The target was the MxaD protein from Haloactinopolyspora alba, possibly a single domain of it.

Target sequence: MPHAEATATIATDADTLWRVAGDFGSVGAWHPWLTSTSTDGAEPGARRTAIAADGSQQIEQLVHIDPANRYYRYTMESTPLPVADYVAEFRIDPIDGSSCVIRWTADFRATSGQEADAVDTVQSFLAAGVEELRQRHA

Starting minibinder sequence: MSRAERRARLRRFLERLGREFGAEPVQVSERVWRFDRGDSVIKVYRVNDDTIYVIFYDGDRIILRVFRYRDGELVEIRRR

In silico complex, binder last:
Amino acid sequence: MPHAEATATIATDADTLWRVAGDFGSVGAWHPWLTSTSTDGAEPGARRTAIAADGSQQIEQLVHIDPANRYYRYTMESTPLPVADYVAEFRIDPIDGSSCVIRWTADFRATSGQEADAVDTVQSFLAAGVEELRQRHA
Amino acid sequence: MSRAERRARLRRFLERLGREFGAEPVQVSERVWRFDRGDSVIKVYRVNDDTIYVIFYDGDRIILRVFRYRDGELVEIRRR
Repeated sequence: MPHAEATATIATDADTLWRVAGDFGSVGAWHPWLTSTSTDGAEPGARRTAIAADGSQQIEQLVHIDPANRYYRYTMESTPLPVADYVAEFRIDPIDGSSCVIRWTADFRATSGQEADAVDTVQSFLAAGVEELRQRHA
Repeated sequence: MSRAERRARLRRFLERLGREFGAEPVQVSERVWRFDRGDSVIKVYRVNDDTIYVIFYDGDRIILRVFRYRDGELVEIRRR
């Protein structure tokens, strides 16, 4: 089963980064590929709609959030990407009082013979977001 | 076209963009380049083997351009 992953050490404490990036509905406020995000809630079952700069739309559903341990998990409800059974986790782990590690992962199945392209696109999306957060706190 | 050929063409694309913009690209990660001219910034993203995003930031202006390989060249297919 394909797996995509992006990680970075961020030069701010975990709680500060979580306030910026831990809100399920706010990904469009910081991810450089997104022009907007909307959401119908902040609890499991809530959906977010993300509009990318190329006009594509993805609808994702929050399945778990744990603010005390600074992670959330979500699934893909609707996407133009050739993926299925998509499960992602966004996690921030503390290192010390001035730094933390972000880890953003996705596991999925490709629905076409274009598995390498699907994996590359998902990896690029996760990497772009993680790198943006690293640069903003560098 | 092979991945190596695509990467070589991307390098040439980045060089031309840097000359036009007036700043050298700095590769900040495997898939991300930044061009910094003080008040203006370009960020370039390799989205996948076929697609490149170029985002221009100038004050309140943000312009995204989407490029794809067509006939061996990176061609702009969308701008907003």

Every structure and every effect on binding described here was computed, and none was measured.

The first round changed the binder's valine 32 to isoleucine, on strand 2, and the modelled interaction got much stronger. Val32 had made no consistent contact with the target, whereas Ile32 packed against the target's helical Glu131. Isoleucine keeps the branched shape that suits a strand and adds a carbon, probably just enough to reach the nonpolar stem of the glutamate. This variant became the baseline.

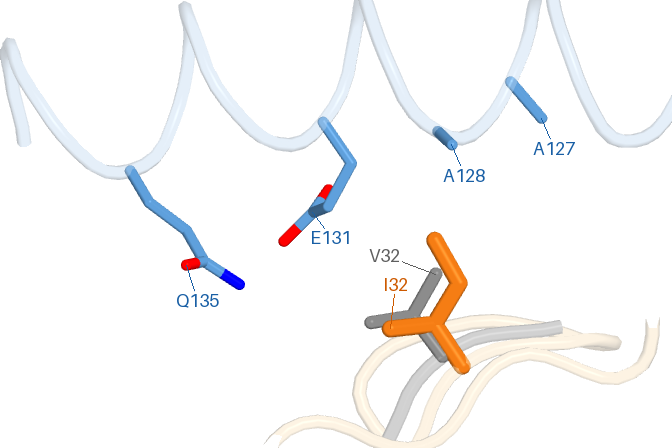
Valine 32 to isoleucine, with the old side chain in gray, the new one in orange and the target's Ala127, Ala128, Glu131 and Gln135 in blue. Throughout, dashed lines are the polar contacts of just the one model drawn; only those that persist from model to model count as bonds in the text.

Round 2, tyrosine 53 to lysine on binder strand 4, was predicted to be very harmful. The tyrosine had rested against Trp33 in a target loop, and with lysine the complex could not be modelled with confidence. A flexible, charged chain is likely a poor replacement for a flat ring beside tryptophan. Tyr53 was kept.

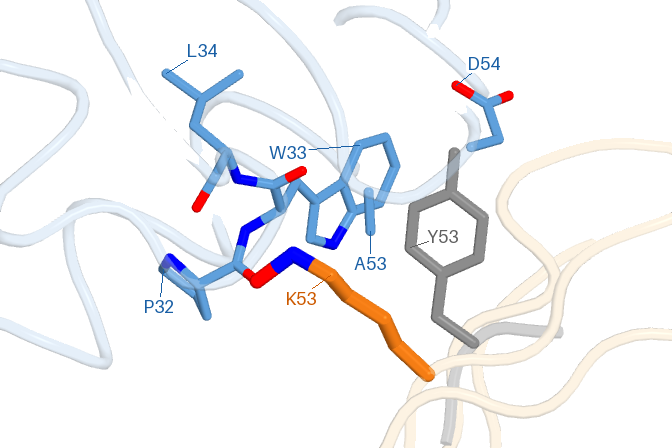
Tyrosine 53 to lysine, with the target's Pro32, Trp33, Leu34, Ala53 and Asp54.

In round 3, arginine 78 to histidine on binder strand 6 left the score essentially unchanged. Arg78 had packed against the target's Asp54 and hydrogen-bonded to its backbone, while the shorter histidine only grazed the target's Ala53 and Asp54. Those arginine contacts apparently contributed little, and the baseline stood.

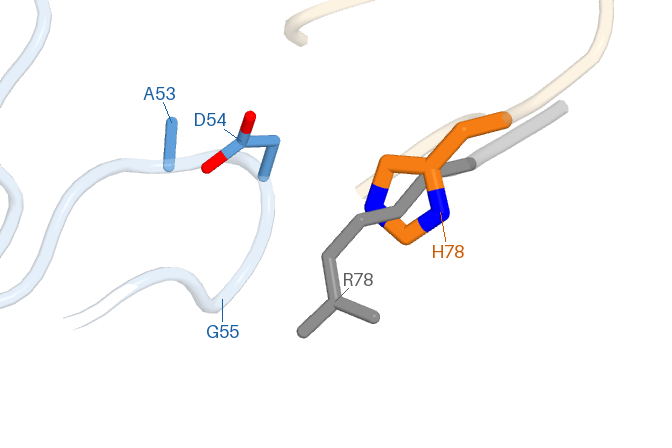
Arginine 78 to histidine, with the target's Ala53, Asp54 and Gly55.

Changing lysine 43 to phenylalanine on binder strand 3, in round 4, was predicted to destabilize the complex severely. The lysine had formed a salt bridge with the target's Glu132 and a hydrogen bond with its Gln135, and the variant had no reliable binding pose. Phenylalanine can make neither interaction, suggesting that this polar stretch of helix needed a charged or hydrogen-bonding partner. The substitution was dropped.

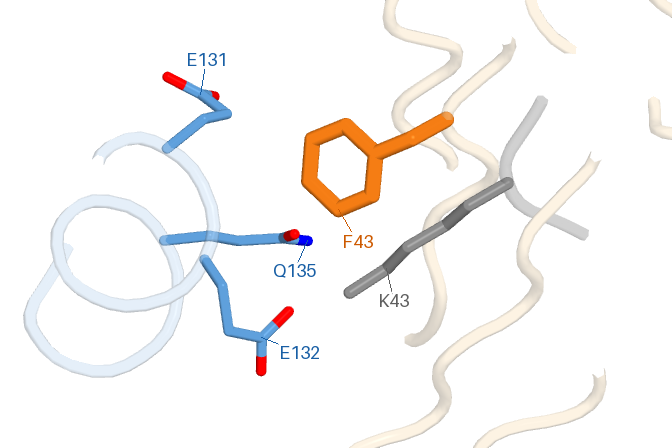
Lysine 43 to phenylalanine, with the target's Glu131, Glu132 and Gln135.

Round 5 took tyrosine 45 to isoleucine, also on binder strand 3, and the result was far inferior by the score. Tyr45 had lain against the target's Pro32, Trp33 and Ala128, touching both loop and helix. With isoleucine, the placement of the binder became uncertain. Hydrophobicity alone seemed insufficient, perhaps because a shorter, branched side chain could not span the same surface. The tyrosine stayed.

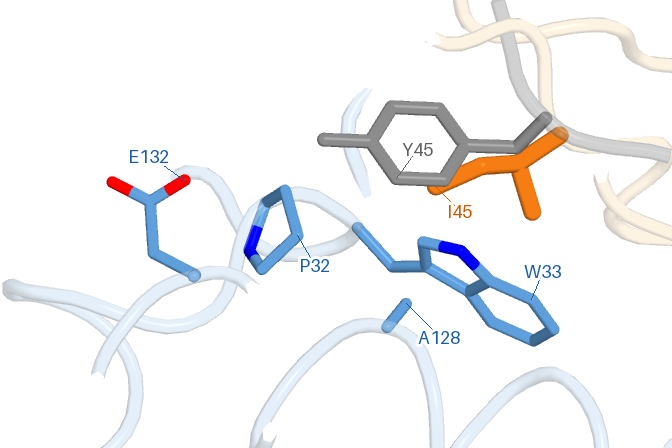
Tyrosine 45 to isoleucine, with the target's Pro32, Trp33, Ala128 and Glu132.

For round 6, the binder's tyrosine 53 went to aspartate, which was predicted to be strongly harmful. The ring that had packed on the target's Trp33 was gone, and no dependable pose emerged. Aspartate might also have been repelled by the target's Asp54, but since positively charged lysine had fared badly too, loss of the ring was the simpler explanation. The baseline was retained.

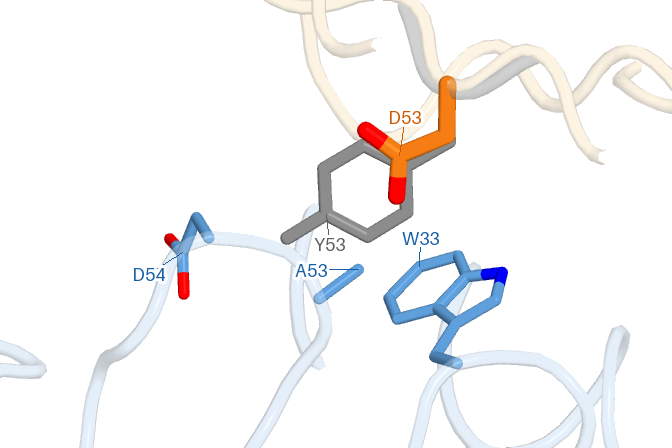
Tyrosine 53 to aspartate, with the variant laid onto the earlier design's pose beside the target's Trp33, Ala53 and Asp54.

In round 7, arginine 80 to asparagine, at the binder's C-terminus on strand 6, was predicted to be helpful. Arg80 had only brushed the target's Thr35, Ala53 and Gly55, and Asn80 brushed Thr35 alone. Elsewhere, the binder's Asn48 gained packing against the target's Asp117. These small shifts did not clearly explain the gain, although a compact side chain may have been easier to accommodate than a long one with no firm partner. Asn80 joined Ile32 in the baseline.

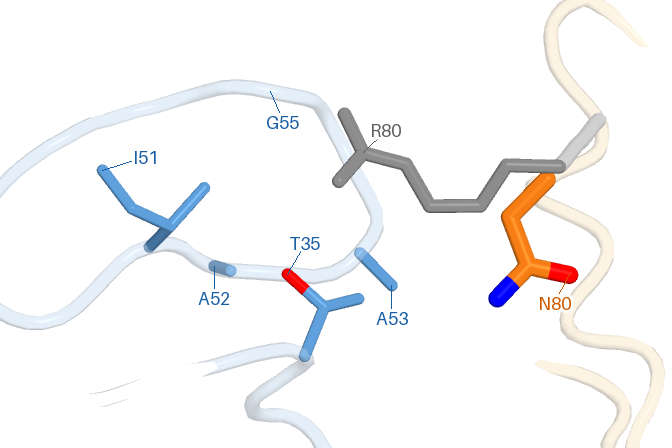
Arginine 80 to asparagine, with the target's Thr35, Ile51, Ala52, Ala53 and Gly55.

Round 8 changed the binder's arginine 78 to leucine, a substitution predicted to be harmless. Leucine still packed on the target's Asp54 but could not supply the hydrogen bond to its backbone. Farther away, the binder's Asn48 lost its packing on the target's Asp117, and the binder's Asp49 came close to that same acidic residue. The positive charge at position 78 appeared dispensable, but with nothing gained, arginine remained.

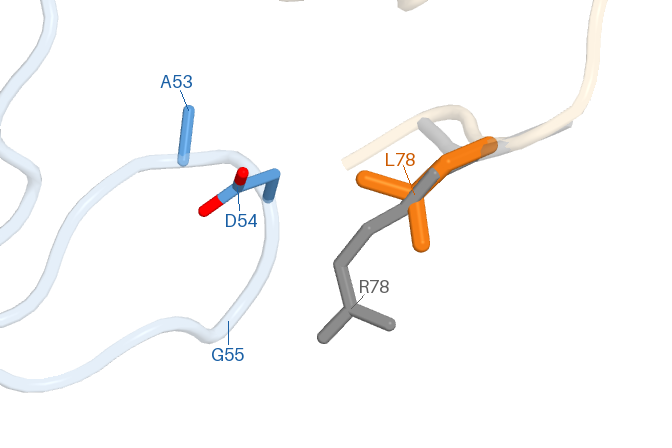
Arginine 78 to leucine, with the target's Ala53, Asp54 and Gly55.

With the binder's tyrosine 45 changed to arginine in round 9, the modelled interaction got much weaker. No trustworthy arrangement replaced the tyrosine's packing on the target's Pro32, Trp33 and Ala128. Arginine offers length, but it would bring a charge to a largely nonpolar patch. Taken with the isoleucine result, this suggested that the site depended on a broad aromatic ring, and Tyr45 was again kept.

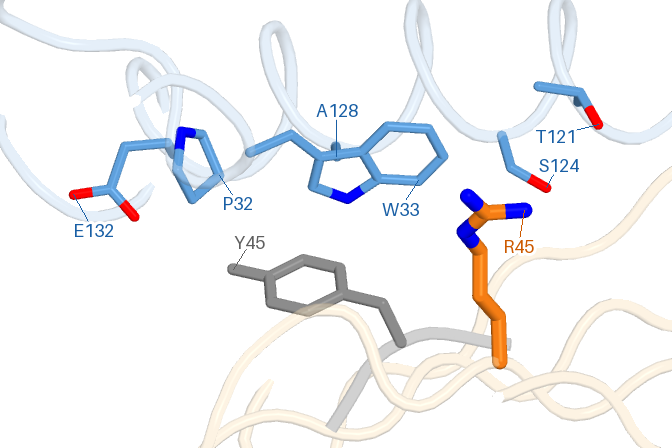
Tyrosine 45 to arginine, with the target's Pro32, Trp33, Thr121, Ser124, Ala128 and Glu132.

Round 10, valine 66 to leucine on binder strand 5, was predicted to destabilize the complex markedly. Valine had packed against the target's Asp54, whereas leucine hardly touched it despite being larger. At the target's Asp120, the binder's Asp49 gained a backbone hydrogen bond, while the binder's Arg31 lost its bond to the Asp120 backbone. Leucine branches farther from the main chain, so it may have fitted poorly and shifted the binder. The baseline kept valine.

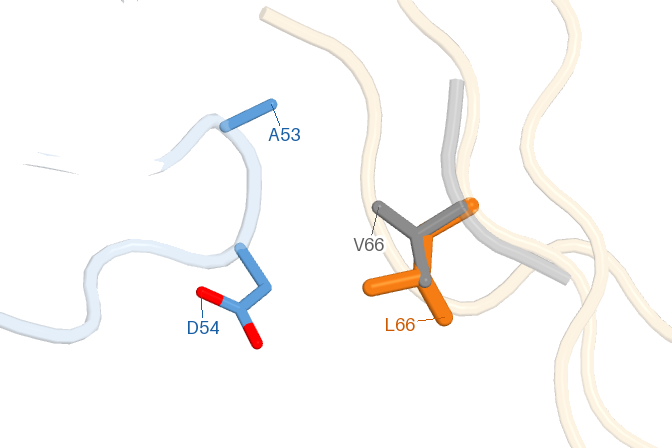
Valine 66 to leucine, with the target's Ala53 and Asp54.

The binder's arginine 78 to lysine, in round 11, was predicted to be neutral. Lysine reproduced both the packing on the target's Asp54 and the hydrogen bond to its backbone, as might be expected of another long, positive side chain. It was not carried forward.

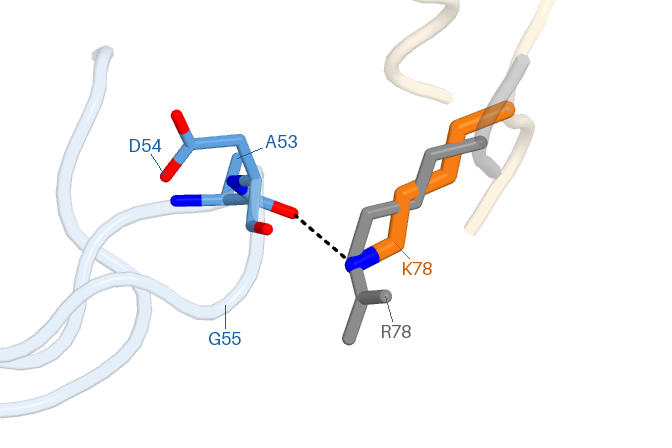
Arginine 78 to lysine, with the target's Ala53, Asp54 and Gly55.

Round 12 changed isoleucine 62 to lysine on binder strand 5, and the variant was superior by the score. The isoleucine had no lasting contact with the target, but the lysine reached the backbone of the target's Pro32 and formed a hydrogen bond. An amino group on a long, flexible chain is well suited to finding an exposed loop carbonyl, which plausibly accounted for the gain. Lys62 entered the baseline alongside Ile32 and Asn80.

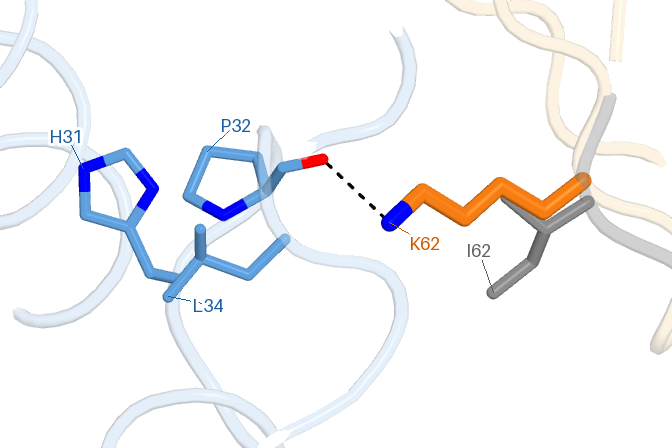
Isoleucine 62 to lysine, with the target's His31, Pro32 and Leu34.

In round 13, valine 47 to threonine on binder strand 3 was predicted to be highly harmful. Val47 had packed on the target's Trp33 and made a backbone hydrogen bond with its Ser124, and the threonine variant could not be placed reliably. The two side chains have almost the same shape, but threonine carries a hydroxyl in place of a methyl. The likely cost was a polar group pressed against the tryptophan. The substitution was discarded.

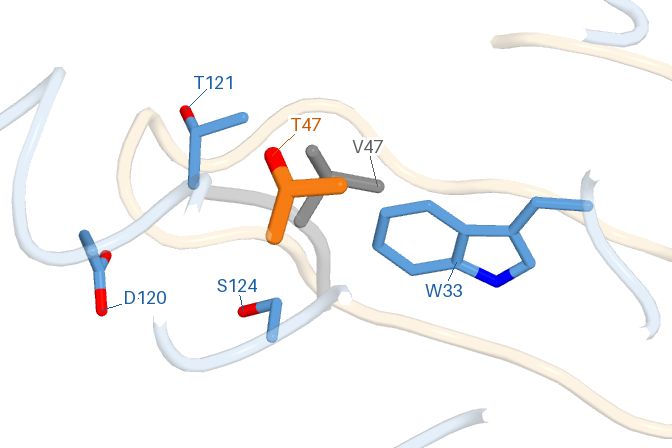
Valine 47 to threonine, with the variant laid onto the earlier design's pose beside the target's Trp33, Asp120, Thr121 and Ser124.

Isoleucine 55 to phenylalanine, on binder strand 4, made little difference to the modelled interaction in round 14. The isoleucine had packed on the target's Pro32, and the phenylalanine lay against the target's Trp33 and Ala53 instead. The binder's Leu64 also gained packing on the target's Asp54, while the binder's Lys43 lost its hydrogen bond to the target's Gln135. Gains and losses seemed to cancel, and Ile55 stayed.

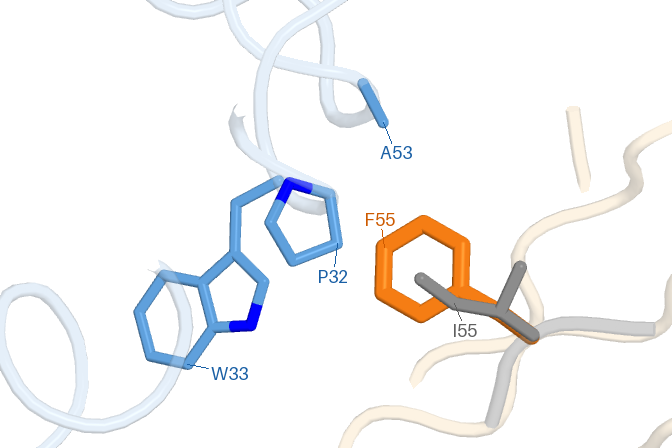
Isoleucine 55 to phenylalanine, with the target's Pro32, Trp33 and Ala53.

Round 15 changed arginine 31 to methionine in a binder loop, which was predicted to be harmless. Arginine had formed a salt bridge with the target's Asp120, hydrogen-bonded to that residue's backbone and to Ser124, and packed on Gln123 and Ser124. Methionine kept only the packing. The binder's Arg46 and Asn48 also lost their salt bridge and packing, respectively, with Asp120, while its Val47 gained packing on the target's Thr121. The polar contacts may have been worth little because water competes for such groups. The baseline did not change.

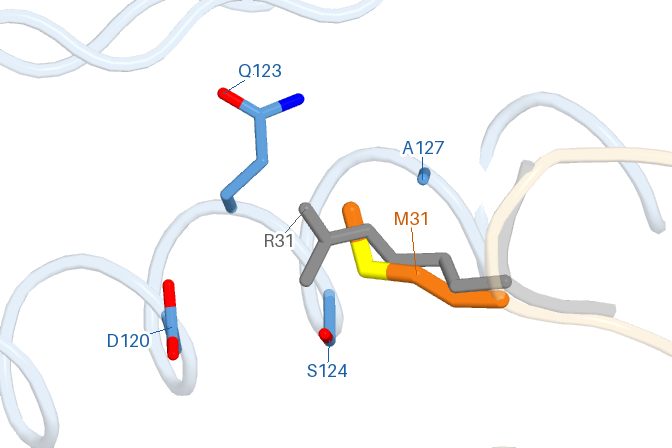
Arginine 31 to methionine, with the target's Asp120, Gln123, Ser124 and Ala127.

In round 16, arginine 34 to tyrosine on binder strand 2 was about level with the baseline by the score. Arg34 had hydrogen-bonded to the target's Gln135, whereas tyrosine hydrogen-bonded to Glu131 and packed against both of these helical residues. The binder's Lys62 also picked up a hydrogen bond to the backbone of the target's Leu34. The contacts did not explain why no benefit followed, and Arg34 was retained.

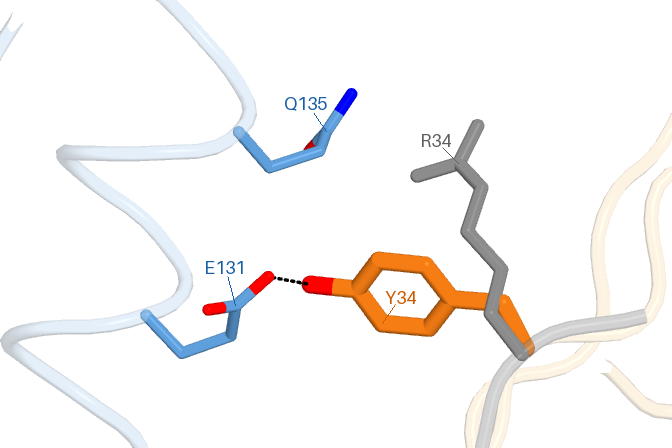
Arginine 34 to tyrosine, with the target's Glu131 and Gln135.

Round 17, the binder's arginine 78 to glutamate, had no appreciable predicted effect. In this baseline, arginine had hydrogen-bonded to the backbone of the target's Ala53 and Asp54 and packed on Asp54, and glutamate kept only the packing. That even a negative charge was tolerated beside the aspartate suggested an exposed position with little bearing on the interface. The substitution was not adopted.

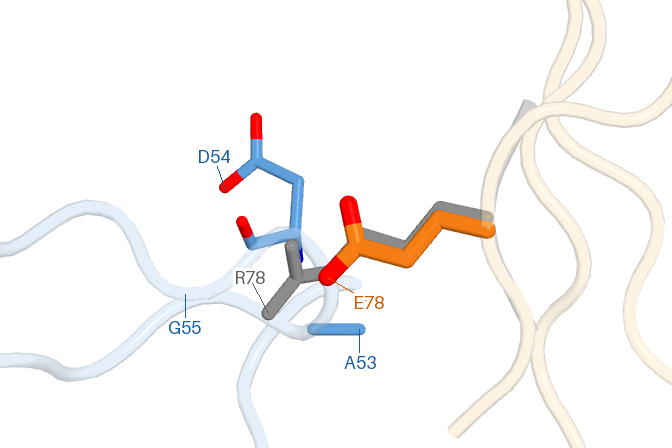
Arginine 78 to glutamate, with the target's Ala53, Asp54 and Gly55.

The best design was therefore the baseline from round 12, combining valine 32 to isoleucine, isoleucine 62 to lysine and arginine 80 to asparagine. It was far superior to the starting design by the score, and its interface was predicted with confidence. In this model, the binder's Asn80 also hydrogen-bonded to the backbone of the target's Ala53.

Final sequence: MSRAERRARLRRFLERLGREFGAEPVQVSERIWRFDRGDSVIKVYRVNDDTIYVIFYDGDRKILRVFRYRDGELVEIRRN

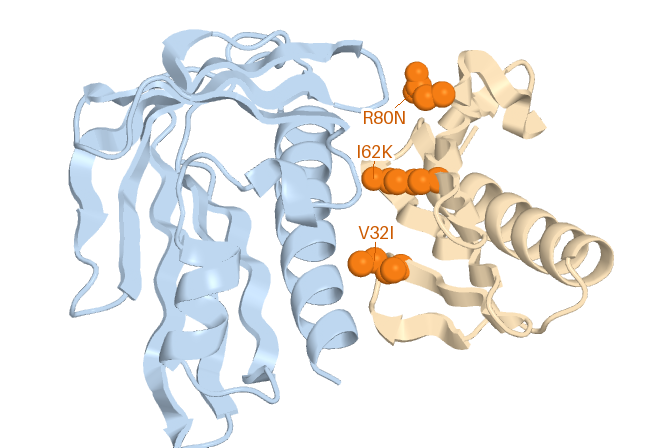
The final complex, with the target in pale blue, the binder in pale orange and the side chains that differ from the start as orange spheres.

Overall, the predictions favored a binder that covered the target's Trp33 and its surroundings with aromatic and nonpolar side chains: tyrosine at binder positions 45 and 53, and valine at 47. They also favored valine at binder position 66 against the target's Asp54, and lysine at 43 facing the target's Glu132 and Gln135. The predicted gains came from positions that had made little or no contact, with isoleucine at 32 reaching the target's Glu131, lysine at 62 reaching the backbone of its Pro32, and a compact asparagine at 80. Binder positions 31, 34 and 55 each accepted the one alternative tried, and 78 accepted positive, negative and uncharged side chains alike. The changes to avoid, by these predictions, were replacing either tyrosine with a non-aromatic residue, putting a polar group at 47, exchanging the charge at 43 for a nonpolar ring, and enlarging valine to leucine at 66.